# Mutations in a nanobody against ribonuclease P protein component 1

The target is ribonuclease P protein component 1 from unclassified Candidatus Bathyarchaeota.

Target sequence: MNITPFDITKNEFIGLDVRISKSHNKQLIGMSGRIIDETRNTLMLRQGSKMIRIPKDIVHLNMSIPFGKMIEVDGRSIVARPEDRIKMRVRRW

Starting nanobody, numbered sequentially along the chain: EVQLVESGGGLVQAGGSLRLSCVASGITVSIASLAWYRQPPGNERDWVATIQGDTTLYADSVKGRFTVSRDNAKNTLYLQMNSLEPEDTATYYCWDLDRDIWGQGTLVTVSS

Backbone model:
Amino acid sequence: MNITPFDITKNEFIGLDVRISKSHNKQLIGMSGRIIDETRNTLMLRQGSKMIRIPKDIVHLNMSIPFGKMIEVDGRSIVARPEDRIKMRVRRW
Amino acid sequence: EVQLVESGGGLVQAGGSLRLSCVASGITVSIASLAWYRQPPGNERDWVATIQGDTTLYADSVKGRFTVSRDNAKNTLYLQMNSLEPEDTATYYCWDLDRDIWGQGTLVTVSS
């Protein structure tokens, strides 16, 4: 069984540390922050006291996930409301 | 009800300029997170610029040529497009990032 029973699956991205690996704006590449909010089309990143909302479709993200692992995510592939996105991942299992 | 209405598109020669307007109702442009996107014929929508508070970000393909601004008295977002190139031909959309609300678009055609 590959599905995590932990309730934070619903907020899977909130709290994750990320680094932008590709972007339509090259000045964003290398920017890192913690996801503090997610909408259908955007992520809000916090870097210290600074916050910025970024459209998902303009970035690739290296996401730090549990056990010291990193995954690279094409931001276009996660354009969905958080509750719908979480359901979609379960279907893949 | 939130509405965004784009205008100012048209036919322009390469090297020319246009200013697009996005008139908002139901939201306050001065505090909203807003973006310009464009959809070239036969292609997917492509990000142009985002404005949030005092921060404006531009796609590298338009940086230095396009400028986003607000007129808070008219509740309007502008896109000033200079040094237009044929690849800038697209329908341009205004988008509210937080509410996921799009305008109907305004067509810009840049002739060589």

Every structure and every effect on binding described here is predicted by computation, not measured.

(1) With tyrosine in place of Leu57, threonine in place of Ala59 and methionine in place of Trp95, the binder's predicted affinity falls sharply. In the starting design, Leu57 in CDR2 rests against target Leu28, Ala59 grazes target His24, and Trp95 in CDR3 lies against target Asn41 and Pro55. The variant has no reliable binding position, so the loss cannot be traced to one mutation.

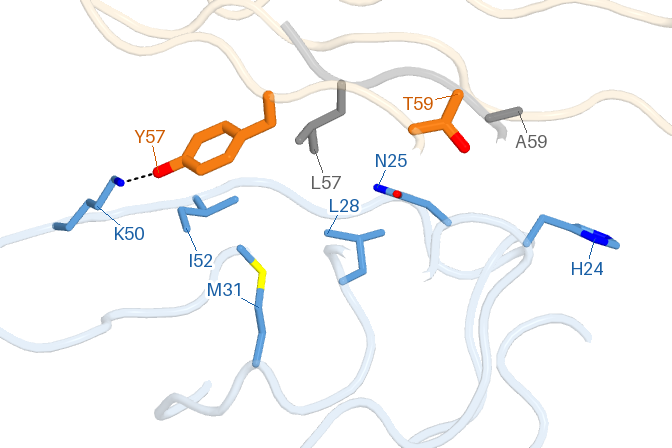
Tyrosine in place of Leu57 and threonine in place of Ala59 (old side chains gray, new orange), with target residues including His24 and Leu28 in blue. These views use one predicted model apiece and draw its polar contacts as dashes; the description keeps to bonds found in a majority of the models.

(2) A variant with methionine in place of Gln52, glutamine in place of Leu57 and tyrosine in place of Asp100 is predicted to bind far more weakly. Originally, Gln52 hydrogen-bonds to the backbone of target Arg53, and Asp100 to target Asn41. The new contacts are uncertain, but methionine lacks glutamine's hydrogen-bonding amide, and position 57 becomes polar beside the hydrophobic target Leu28.

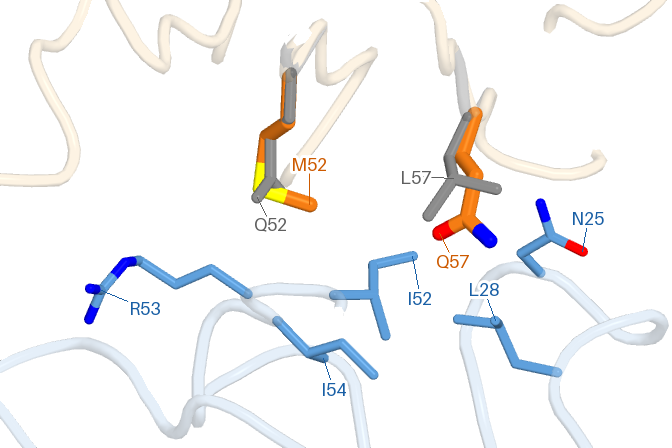
Methionine in place of Gln52 and glutamine in place of Leu57, overlaid on the earlier pose near target Leu28 and Arg53.

(3) Leucine in place of Gln52, methionine in place of Leu57 and glutamate in place of Asp98 are together predicted to be very harmful. Asp98 forms a salt bridge with target Arg53, and glutamate keeps the charge but extends it by one carbon. Leucine at 52 cannot form a side-chain hydrogen bond. Either could disturb the hold on Arg53, though the modelled complex is too uncertain to tell.

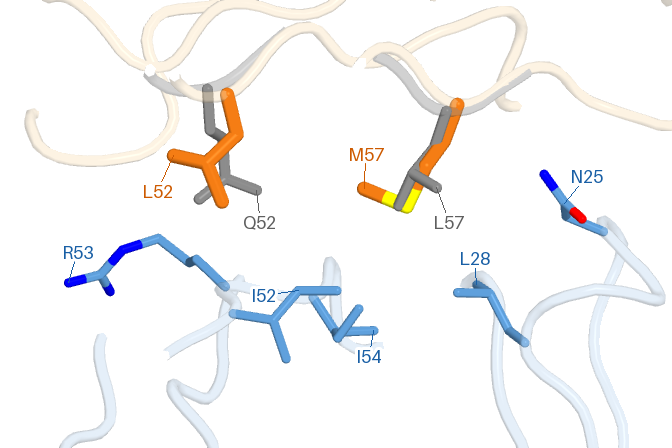
Methionine in place of Leu57 and leucine in place of Gln52, with target Leu28, Ile52 and Arg53.

(4) Threonine in place of Leu97, glutamate in place of Asp98 and proline in place of Asp100 greatly decrease predicted affinity. Leu97 nestles against target Thr42, Arg53 and Pro55, a surface that the shorter, more polar threonine may cover poorly. Proline may also distort CDR3. No dependable arrangement of the two proteins emerges to test either idea.

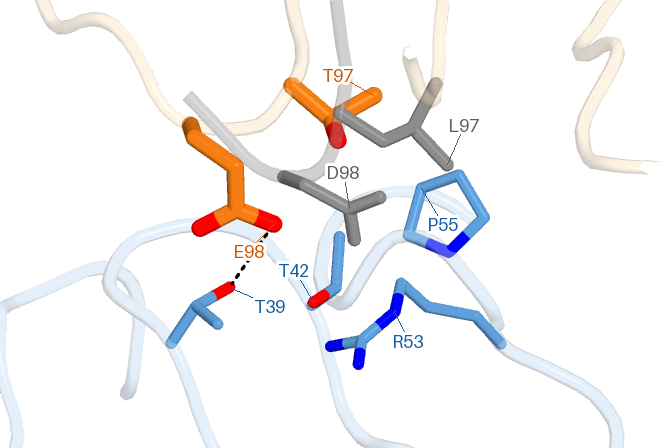
Threonine in place of Leu97 and glutamate in place of Asp98, with target Thr42, Arg53 and Pro55.

(5) The variant with aspartate in place of Gln52 and arginine in place of Leu57 is far inferior by the score. Its placement is unresolved. Aspartate may be too short to reach the backbone of target Arg53, and a charged arginine seems a poor partner for target Leu28.

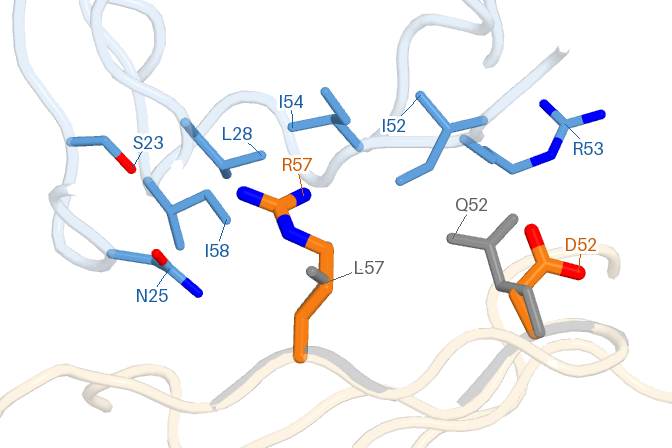
Arginine in place of Leu57 and aspartate in place of Gln52, overlaid on the earlier pose near target Leu28 and Arg53.

(6) Tyrosine in place of Ala59 and asparagine in place of Trp95 leave predicted affinity about the same. The small Asn95 gives up the tryptophan's contacts with target Asn41 and Pro55, while Tyr59 settles against target His24. Binder Thr50 also closes in on Pro55, and the backbone of binder Leu97 gains a hydrogen bond to Asn41. Gains and losses plausibly cancel, and the starting design remains the best design so far.

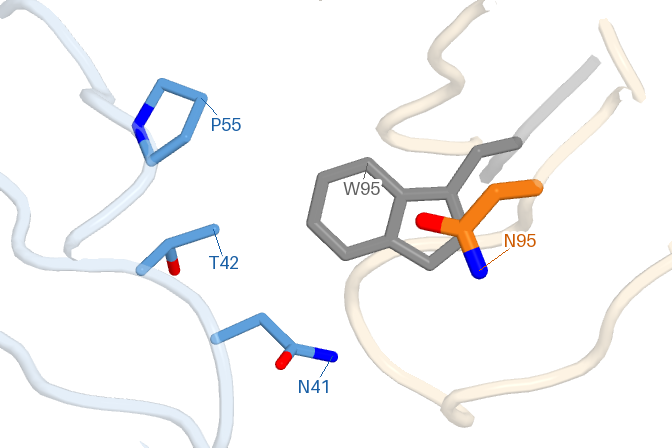
Asparagine in place of Trp95, with target Asn41, Thr42 and Pro55.

(7) With leucine in place of Thr50 as the only mutation, predicted affinity rises. The threonine, in CDR2, just brushes target Pro55, and the leucine lightly touches both Pro55 and target Arg53. Nearby, binder Gln52 gains a contact with target Ile52. The direct change is small, but a larger nonpolar side chain may better suit the proline ring and help seat the loop. This variant becomes the best design so far.

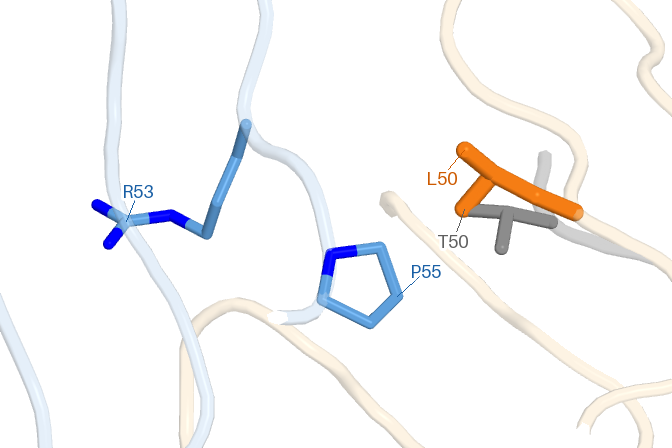
Leucine in place of Thr50, with target Arg53 and Pro55.

(8) Glutamine in place of Ser33 and methionine in place of Leu97 are predicted to be helpful as a pair. Ser33, in CDR1, has no lasting target contact, whereas the longer glutamine just reaches target Arg53. Met97 keeps the leucine's contacts with target Thr42, Arg53 and Pro55, and binder Leu50 now sits firmly on Pro55. The gain could reflect glutamine's reach, methionine's flexibility or both, and both mutations are carried forward.

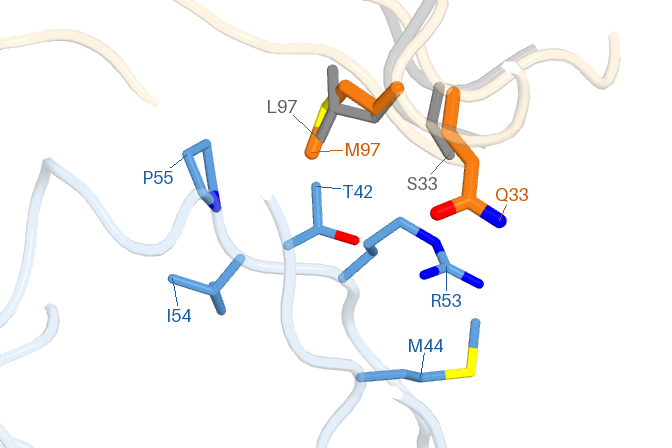
Methionine in place of Leu97 and glutamine in place of Ser33, with target Thr42, Arg53 and Pro55.

(9) Predicted affinity falls steeply with aspartate in place of Leu50, isoleucine in place of Leu57 and tyrosine in place of Asp100. The variant cannot be placed with confidence. Aspartate would bring a charge against the nonpolar ring of target Pro55, isoleucine would reshape the contact with target Leu28, and tyrosine might forfeit the hydrogen bond to target Asn41.

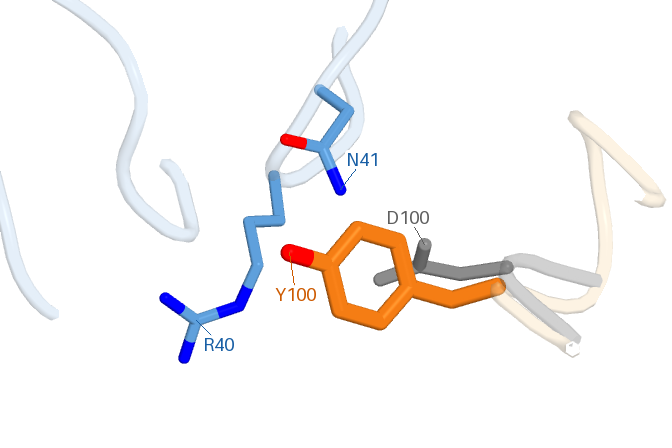
Tyrosine in place of Asp100, overlaid on the earlier pose near target Arg40 and Asn41.

(10) With histidine in place of Leu57 and threonine in place of Tyr58, the nanobody is predicted to bind much more weakly. His57 trades the hydrophobic contact with target Leu28 for a hydrogen bond to target Asn25. Thr58 keeps the bond to Asn25 that tyrosine makes, since it comes from the binder's backbone. The contacts suggest that the new polar bond does not repay the loss at Leu28.

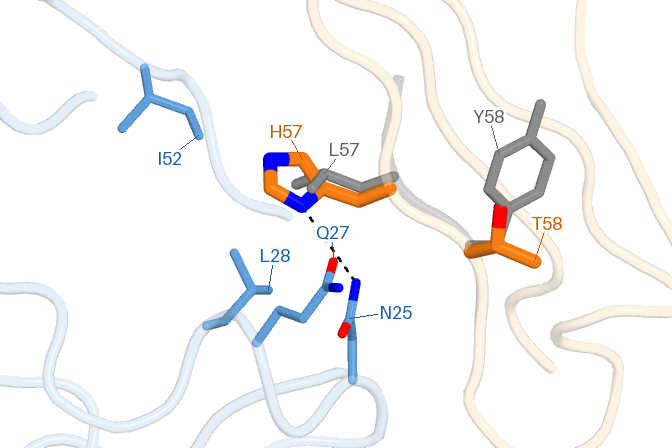
Histidine in place of Leu57 and threonine in place of Tyr58, with target Asn25 and Leu28.

(11) Glycine in place of Leu50 and asparagine in place of Thr55 give a variant that is markedly inferior by the score. Thr55 only skims target Lys50, whereas Leu50 covers target Pro55. Glycine removes that side chain and loosens the backbone, which makes it the likelier cause, although no trustworthy pose is available to confirm this.

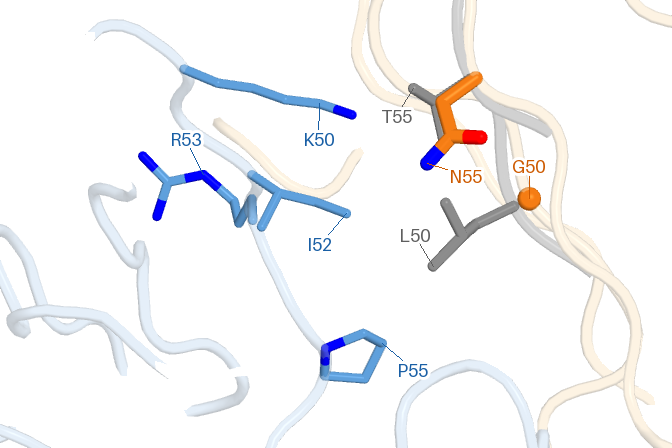
Asparagine in place of Thr55 and glycine in place of Leu50, overlaid on the earlier pose near target Lys50 and Pro55.

(12) Arginine in place of Leu50, leucine in place of Met97 and leucine in place of Asp98 cause a large decrease in predicted affinity. The binding geometry is left unclear. Leu97 restores a residue that earlier designs accommodate, so suspicion falls on the other two. Arg50 adds a bulky positive group near target Pro55 and Arg53, just as Leu98 removes the negative charge paired with Arg53.

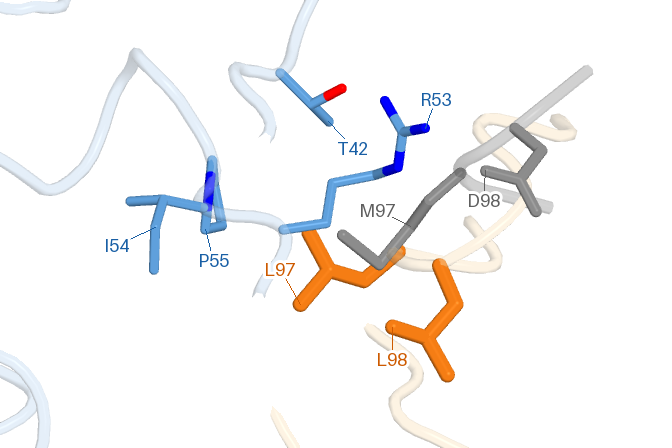
Leucine in place of both Met97 and Asp98, with target Thr42, Arg53 and Pro55.

(13) The combination of isoleucine in place of Tyr58 and arginine in place of Trp95 is predicted to be severely harmful. In the best design so far, Trp95 lies against target Asn41, Thr42 and Pro55, and Tyr58 bonds to target Asn25 through its backbone. A flexible, charged arginine may fit the tryptophan's site badly, but the variant yields no credible interface to show it.

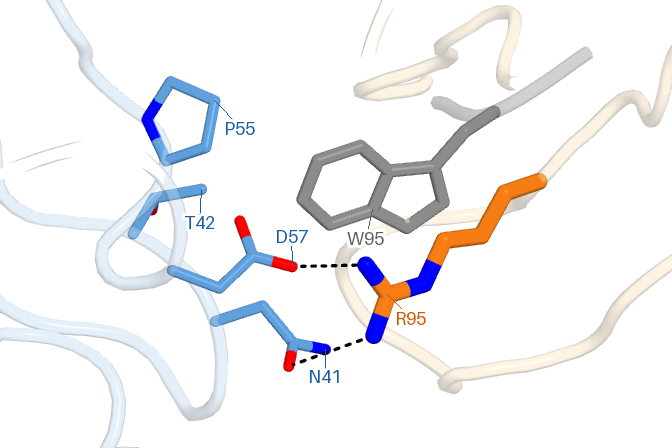
Arginine in place of Trp95, with target Asn41, Thr42, Pro55 and Asp57.

(14) With threonine in place of Tyr58, tyrosine in place of Trp95 and serine in place of Asp98, the nanobody is predicted to bind more tightly. Thr58 preserves the backbone bond to target Asn25. Tyr95 no longer lies against target Thr42 and Pro55, but stays on target Asn41 and adds a hydrogen bond to it. Ser98 touches target Arg53 without the salt bridge. Elsewhere, binder Asp100 gains contact with target Arg40, while binder Tyr37 and Met97 lose their close packing with target Asp57 and Arg53, respectively. A better polar fit around Arg40 and Asn41 may outweigh these losses, though no single mutation can be credited. All three pass into the best design so far.

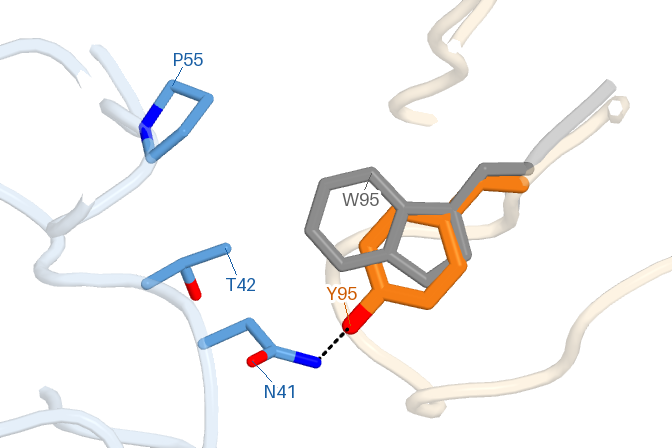
Tyrosine in place of Trp95, with target Asn41, Thr42 and Pro55.

(15) Proline in place of Asp100, on its own, makes predicted affinity fall sharply. The aspartate lies against target Arg40 and hydrogen-bonds to target Asn41, whereas proline retains only a glancing contact with Asn41. Loss of the polar group is a likely cause, and proline's restricted backbone may add to the cost.

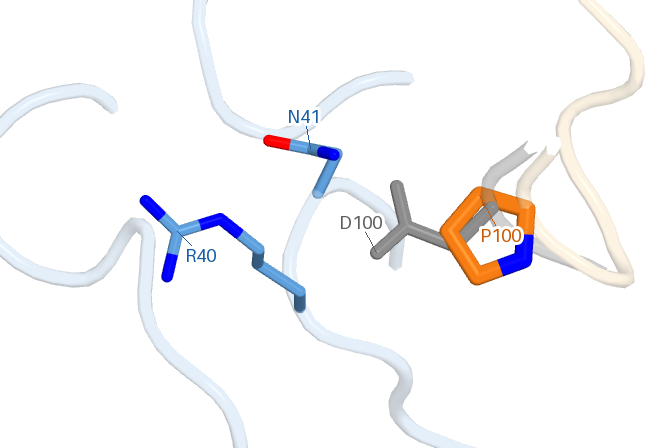
Proline in place of Asp100, with target Arg40 and Asn41.

(16) A variant with leucine in place of Gln33 and valine in place of Asp100 is far inferior by the score. In the best design so far, Gln33 both lies along target Arg53 and hydrogen-bonds to it, while Asp100 bonds to target Asn41. Neither nonpolar side chain can make such a bond, which may explain why no well-defined complex is predicted.

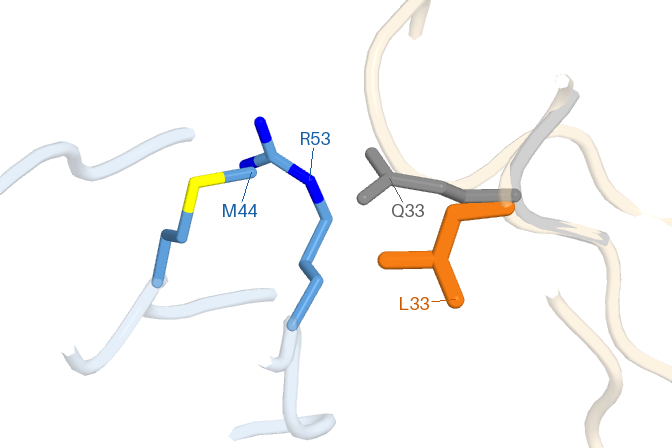
Leucine in place of Gln33, overlaid on the earlier pose near target Met44 and Arg53.

(17) With glycine in place of Gln52 and valine in place of Leu57, predicted affinity decreases. Gly52 loses the contacts with target Ile52 and Arg53, including the hydrogen bond to the Arg53 backbone. Val57 still meets target Leu28 and also touches target Asn25. Binder Met97 gains backbone hydrogen bonds to target Thr39 and Thr42 and returns to Arg53, but this apparently does not make up for the missing glutamine. Neither mutation is kept.

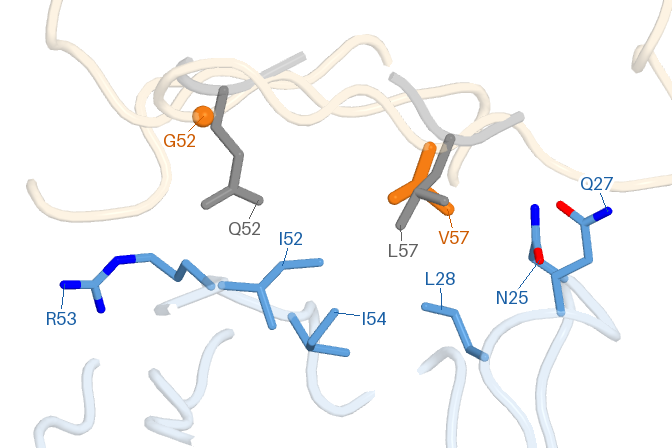
Valine in place of Leu57 and glycine in place of Gln52, with target Asn25, Leu28, Ile52 and Arg53.

The best design overall is variant 14, which is predicted to bind far more tightly than the starting nanobody and has a confidently modelled interface. It carries glutamine in place of Ser33, leucine in place of Thr50, threonine in place of Tyr58, tyrosine in place of Trp95, methionine in place of Leu97 and serine in place of Asp98.

Final sequence: EVQLVESGGGLVQAGGSLRLSCVASGITVSIAQLAWYRQPPGNERDWVALIQGDTTLTADSVKGRFTVSRDNAKNTLYLQMNSLEPEDTATYYCYDMSRDIWGQGTLVTVSS

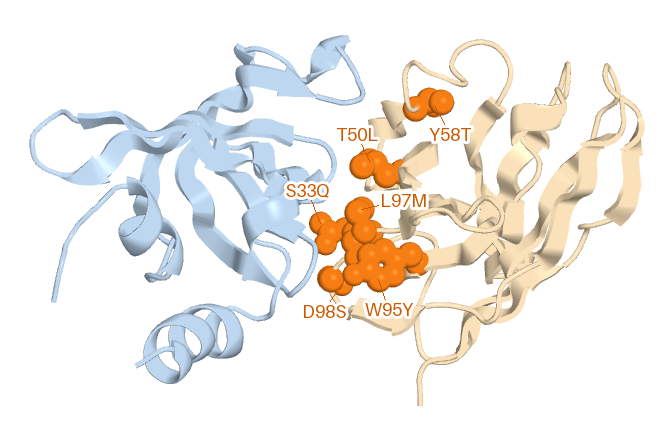
The final complex, with the target pale blue, the binder pale orange and the side chains that differ from the start as orange spheres.

Around target Arg53 and Pro55, the predictions favor nonpolar packing flanked by hydrogen bonds. Leucine at binder position 50 and methionine at 97 cover the proline, while glutamines at 33 and 52 bond to the arginine. Leu50 is the only gain shown in isolation, and variants with a charged residue or glycine there fare badly. The salt bridge from position 98 appears dispensable, since the final design has serine there.

At target Arg40 and Asn41, the predictions favor aspartate at binder position 100 and, alongside its companion mutations, tyrosine at 95. Along target His24 to Leu28, they favor keeping binder Leu57 against Leu28, while position 58 bonds through its backbone and accepts tyrosine or threonine. The binder's framework residues Trp47, Asp60 and Lys63 also engage this stretch, and Tyr37 bonds to target Asp57, but no variant tests them.

The mutations to avoid are chiefly replacements of binder Gln52, Leu57 and Asp100. Every variant that alters one of them has lower predicted affinity, although only proline in place of Asp100 is tested alone.